The target was a DUF371 domain-containing protein from the Asgard group.

Target sequence: MFHCSFTARGHENILATHKTTLELTSEKTLTKRGNCIVGVASSLTLDQFDQKIKKIVKSENTRIILHMNIDSVCEVIEGRGSRGLTYTDQKSMVIRKSSFECDRTLMVNADKASVDLKRDFVQLAKDPRRVILCKIDFLIE

Starting minibinder sequence: NDDDDDEDEKELDKRRAKRILEDLAAEFQHLIKQFSKAVKDGDEKKAKKVAKLLKLVLEEMEEVLEEMAKN

A model of the two together, with the target as the first chain:
Amino acid sequence: MFHCSFTARGHENILATHKTTLELTSEKTLTKRGNCIVGVASSLTLDQFDQKIKKIVKSENTRIILHMNIDSVCEVIEGRGSRGLTYTDQKSMVIRKSSFECDRTLMVNADKASVDLKRDFVQLAKDPRRVILCKIDFLIE
Amino acid sequence: NDDDDDEDEKELDKRRAKRILEDLAAEFQHLIKQFSKAVKDGDEKKAKKVAKLLKLVLEEMEEVLEEMAKN
Repeated sequence: MFHCSFTARGHENILATHKTTLELTSEKTLTKRGNCIVGVASSLTLDQFDQKIKKIVKSENTRIILHMNIDSVCEVIEGRGSRGLTYTDQKSMVIRKSSFECDRTLMVNADKASVDLKRDFVQLAKDPRRVILCKIDFLIE
Repeated sequence: NDDDDDEDEKELDKRRAKRILEDLAAEFQHLIKQFSKAVKDGDEKKAKKVAKLLKLVLEEMEEVLEEMAKN
């Protein structure tokens, strides 16, 4: 099992209404067009993951579990690795309900997209002063 | 006296809109291939699952395009 921790920030334009994806971005700006984004100013990008993690995510047998906390409100999202995951993007981490993979993809076959997040979590995420505490667990099966 | 920050925000918004559309288009192409394979293989359960995802991707494309038209 491997893990990493990082932070993201809230933003007033977070909607979390995208039906198939959820994104954390290192960018600090957000318009309401970015309806998959649930956190900005992420302190970690896909290209920065340890090489051991980048190797193990290239397998569908790897479970990838994202935990996000704002105060006492939490969300947990689980998906899978995939052979085509590169972890090379420098801005976006995208969770996908589908099996589509690209350089921005953190996990595929996820159990939630941004629209599936609890609205009380999303409401807290609209405050740009809030810190979103993030942890990802990588479990090899 | 000019506010260059407004121009930077407009450029980021345009790049984000384009990226979102490109991402949706690529995901749509992927899902169409998966649907075609599921039908060829006679895998009705997978075909139904992929069809539901295709519907969601199309709905998202439509919403993005409607927002762009409001410019």

Every structure and effect described here was predicted by computation, and no binding was measured.

The first variant put glutamine in place of the binder's Asp13, a first-helix residue that hydrogen-bonded to target Thr31 and formed a salt bridge with Arg33. The predicted effect was negative. Gln13 merely rested against Thr31, suggesting that the longer side chain was poorly placed for hydrogen bonding.

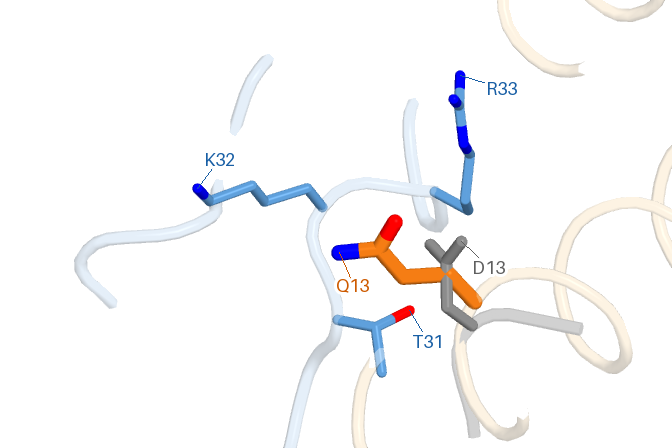
Glutamine at binder position 13 near target Thr31 and Arg33, with the old side chain gray, the new one orange and target residues blue. The close-ups each come from a single predicted structure, whose polar contacts are dashed; the text goes by what most predictions agree on, which may be fewer bonds.

Next came leucine in place of binder Glu27, which bonded to target Arg96 and Ser98, and glutamine in place of second-helix Glu59, which lay against target Lys19. Predicted affinity fell sharply. No reliable pose emerged; leucine cannot make glutamate's polar bonds, but neither mutation was tested alone.

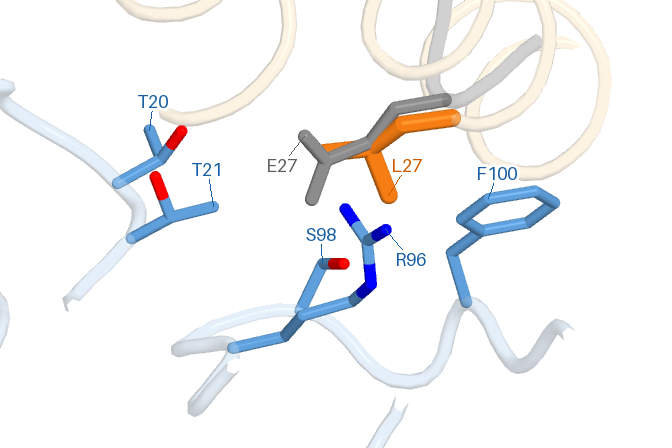
Leucine at position 27, overlaid on the earlier pose near target Arg96, Ser98 and Phe100.

The third variant had histidine in place of Asp13 and tyrosine in place of Glu60, a second-helix residue that touched target His18 and hydrogen-bonded to Asn35 and the Lys19 backbone. The pair was predicted to weaken binding greatly. The binder's placement became uncertain, perhaps because rings fitted these polar sites badly.

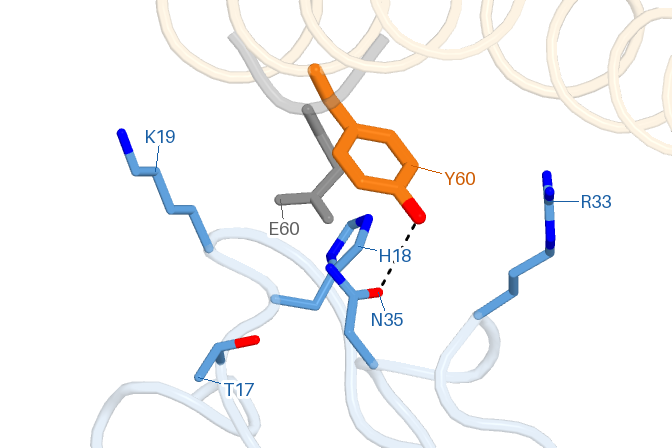
Tyrosine at position 60 near target His18, Lys19 and Asn35.

Another variant combined asparagine in place of Asp13, proline in place of Glu60 and arginine in place of Leu56, which packed against target Lys19 and Thr20. This was expected to hurt. Arg56 gained a salt bridge with target Asp116 but approached the like-charged Lys97, Asn13 only touched Thr31, and Pro60 made no lasting contact. Proline may also have disturbed the helix, since binder Glu59 and Glu63 both left target Lys19.

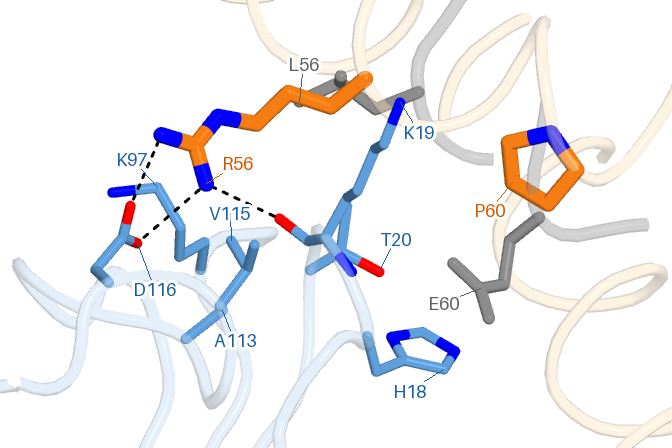
Arginine 56 and proline 60 near target Lys19, Thr20, Lys97 and Asp116.

Asparagine in place of Asp13, the partner of target Thr31 and Arg33, was then tried alone. Predicted affinity was essentially unchanged. Asn13 gave up the salt bridge but kept the hydrogen bond to Thr31, implying that a short polar side chain mattered more than charge.

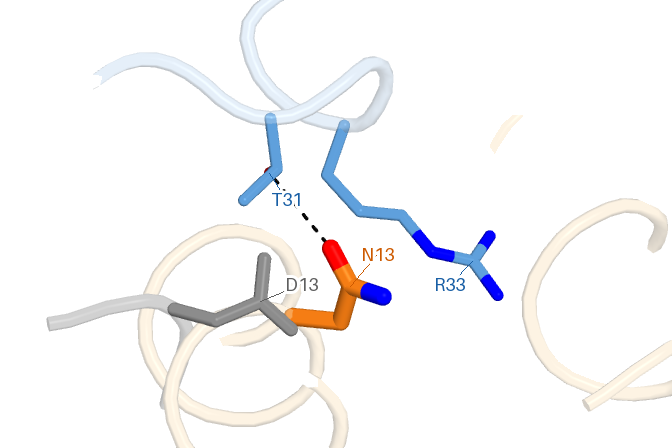
Asparagine at position 13 beside target Thr31 and Arg33.

The sixth variant put leucine in place of binder Ala26, which lay against target Phe100. The predicted effect was neutral. Leucine met the same ring and found no new partner, so its bulk apparently added little.

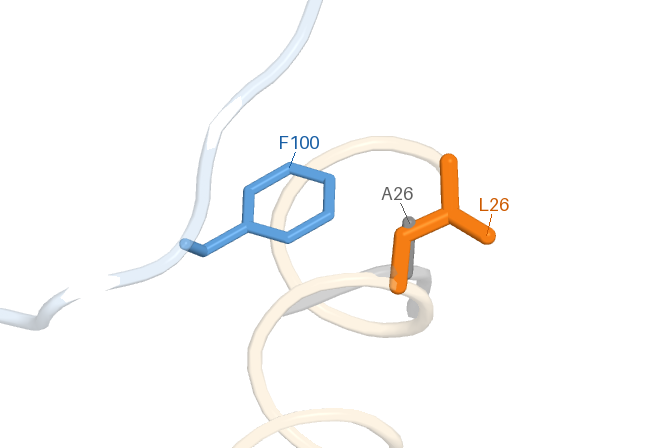
Leucine at position 26 beside target Phe100.

Valine in place of Asp13 removed the polar group facing target Thr31 and Arg33. It was predicted to weaken binding. Val13 touched both residues but, like glutamine, lacked the hydrogen bond, which again pointed to that bond's value.

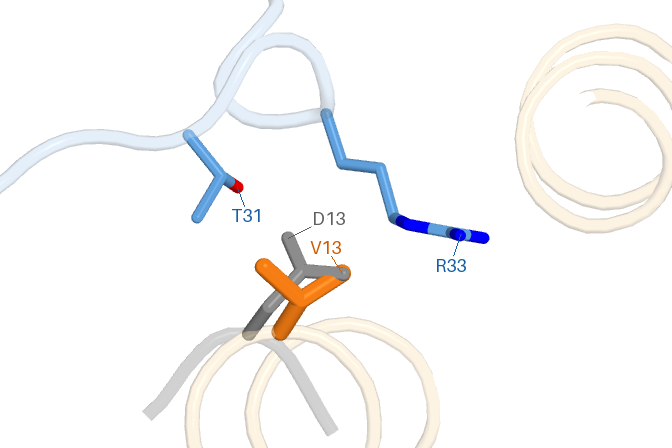
Valine at position 13 beside target Thr31 and Arg33.

The following variant had phenylalanine in place of Asp13, serine in place of Glu59 and methionine in place of Glu63, which formed a salt bridge with target Lys19. The predicted effect was strongly negative. No dependable pose was found. Removing the acids facing Arg33 and Lys19 plausibly contributed, though their shares could not be separated.

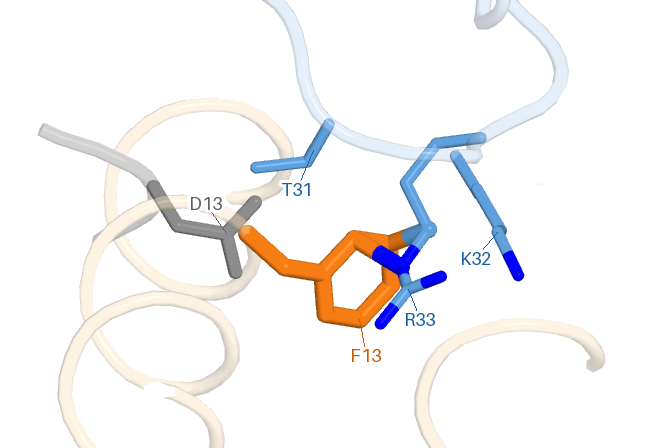
Phenylalanine at position 13 near target Thr31, Lys32 and Arg33.

The ninth variant carried arginine in place of Asp23, which formed salt bridges with target Arg96 and Arg104, tyrosine in place of Glu60, the partner of target Asn35, and glutamine in place of Met68, which grazed target Arg33. Predicted affinity dropped steeply. The model could not place the binder with confidence. Repulsion between arginines was one possible cause, and the loss of Glu60's hydrogen bonds another.

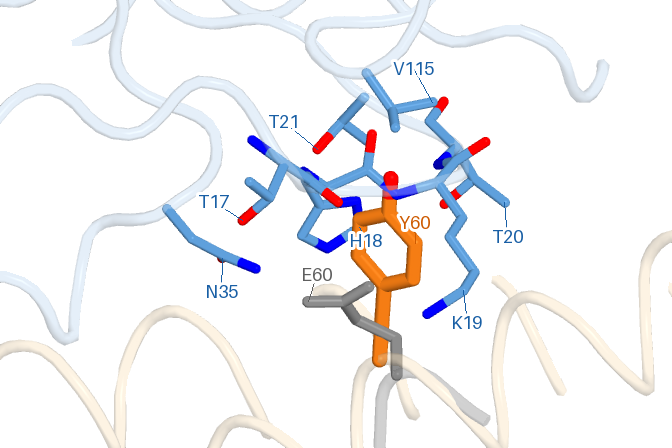
Tyrosine at position 60, overlaid on the earlier pose near target His18, Lys19 and Asn35.

Threonine was then put in place of binder Ala17, which packed against target Arg33. The mutation was expected to help, and this variant replaced the starting design as the incumbent. Thr17 only brushed Arg33, while binder Glu9 reached target Thr31 and binder Arg15 paired with target Glu27 but neared Lys91. These contacts did not clearly explain the gain.

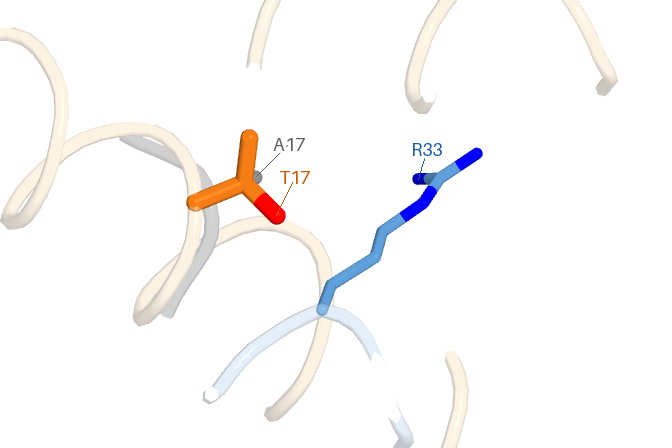
Threonine at position 17 beside target Arg33.

The next variant placed tryptophan in place of binder Glu27, which hydrogen-bonded to target Ser98 and touched Phe100. It was predicted to weaken binding severely. As with the variant containing Leu27, no trustworthy pose remained, suggesting that this site needed glutamate's polar tip and could not use hydrophobic bulk.

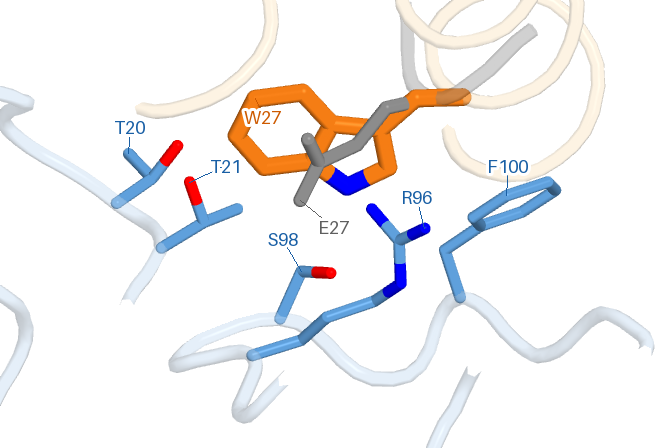
Tryptophan at position 27 near target Arg96, Ser98 and Phe100.

The twelfth variant had phenylalanine in place of Arg16 and tyrosine in place of Leu56. Arg16 had bonded to target Glu27 and the Thr29 backbone and touched Leu30 and Ile37; Leu56 had rested on target Lys19 and Thr20. Predicted affinity rose, and both mutations entered the incumbent. Tyr56 kept leucine's partners, while Phe16 spread across target Thr29, Leu30, Thr31, Arg33, Gly34 and Ile37, probably covering nonpolar loop surface. Binder Arg19 took over the salt bridge with target Glu27.

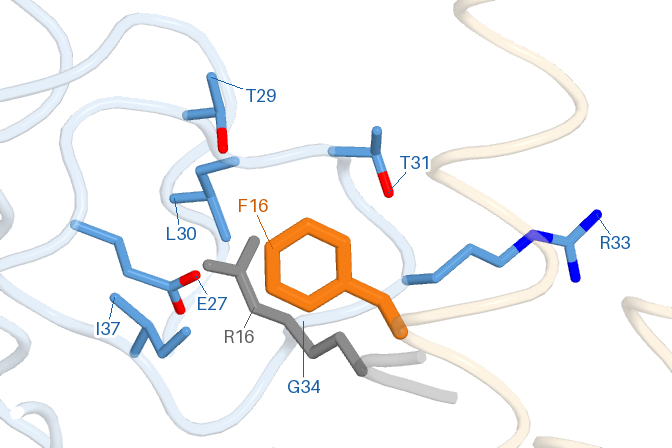
Phenylalanine at position 16 among target Thr29, Leu30, Thr31, Gly34 and Ile37.

Then came phenylalanine in place of Leu12 and valine in place of Asp13, both neighbors of target Thr31, with tyrosine in place of Gln34, which grazed target Ser99. The predicted effect was negative. Tyr34 packed against Ser99, but Phe12 took over Phe16's contacts with Thr29, Leu30 and Thr31, as though the rings competed for one patch. Val13 again lacked the hydrogen bond, which alone might have explained the decline.

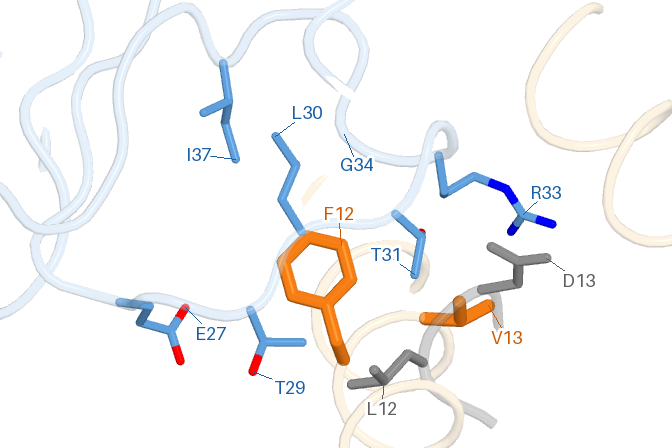
Phenylalanine 12 and valine 13 near target Thr29, Leu30, Thr31 and Arg33.

Arginine was next restored in place of binder Phe16, which covered the target loop from Thr29 to Ile37. The reversal was expected to hurt. Arg16 regained its bonds to target Glu27 and Thr29 but packed only against Ile37. Because Tyr56 stayed, this comparison isolated position 16 and suggested that broad packing was worth more there than polar bonds.

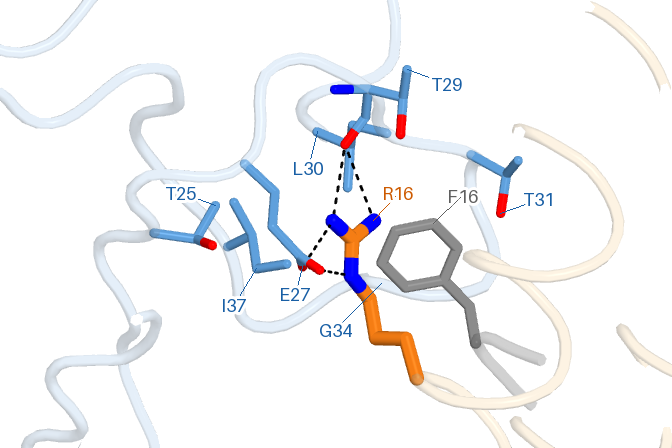
Arginine at position 16 near target Glu27, Thr29 and Ile37.

A further variant combined methionine in place of Ile20, aspartate in place of Leu24 and tyrosine in place of Glu67. Ile20 and Leu24 had made only glancing contacts around target His18, and Glu67 had a backbone hydrogen bond with target Arg33. The set was predicted to strengthen binding and became the incumbent. Met20 packed against target His18, Gly34 and Cys36, Asp24 hydrogen-bonded to His18, and Tyr67 lay against Arg33. This closer fit probably outweighed the salt bridges lost by binder Asp13 and Glu63, though no single mutation could be credited.

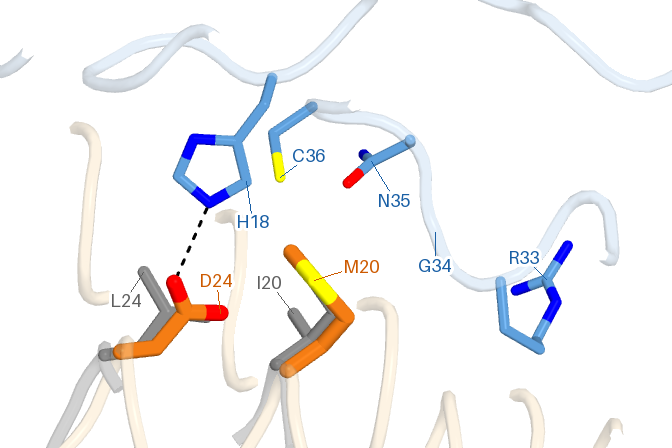
Methionine 20 and aspartate 24 near target His18, Gly34 and Cys36.

The sixteenth variant put glutamine in place of Glu9, which skimmed target Thr31, and valine in place of Met20, which packed against target His18, Gly34 and Cys36. Predicted affinity held about level, and the incumbent stayed. Both new residues touched the target only lightly, hinting that methionine's packing was not essential.

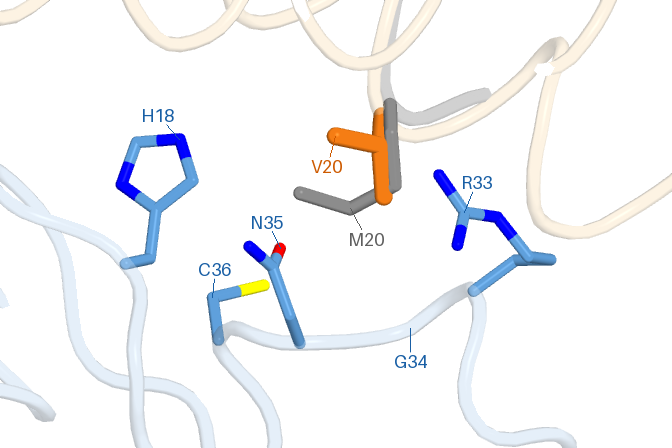
Valine at position 20 near target His18, Arg33, Gly34 and Asn35.

The best design overall therefore carried Phe16, Thr17, Met20, Asp24, Tyr56 and Tyr67. It had a confidently modelled interface and was predicted to bind far better than the starting design.

Final sequence: NDDDDDEDEKELDKRFTKRMLEDDAAEFQHLIKQFSKAVKDGDEKKAKKVAKLLKYVLEEMEEVLEYMAKN

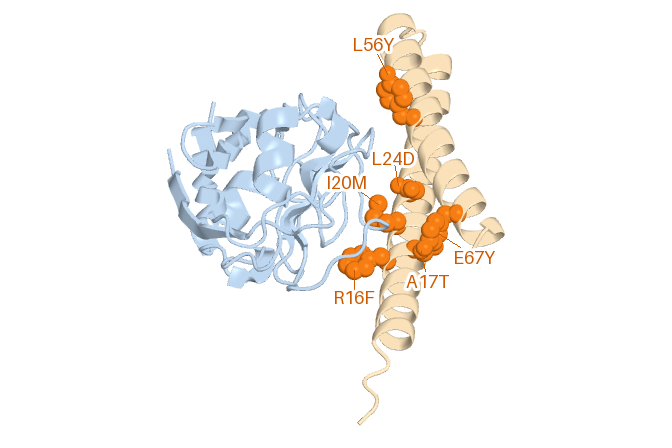
The final complex, with the target pale blue, the binder pale orange and side chains changed from the start shown as orange spheres.

The predictions favored a binder with an aromatic ring at position 16, covering the target loop around Leu30 and Ile37, and a short hydrogen-bonding residue, aspartate or asparagine, at 13 for target Thr31. They favored glutamate at 27 for target Arg96 and Ser98 and, on evidence from combined mutations only, keeping Asp23 against the target's arginines and Glu60 against Lys19 and Asn35. Threonine at 17 was preferred for unclear reasons, while Asp24, Tyr56 and Tyr67 were supported only in combinations. Positions 20 and 26 appeared tolerant. The choices to avoid were glutamine or valine at 13, hydrophobic bulk at 27 and, less certainly, a second ring at 12, arginine at 23, and proline or tyrosine at 60.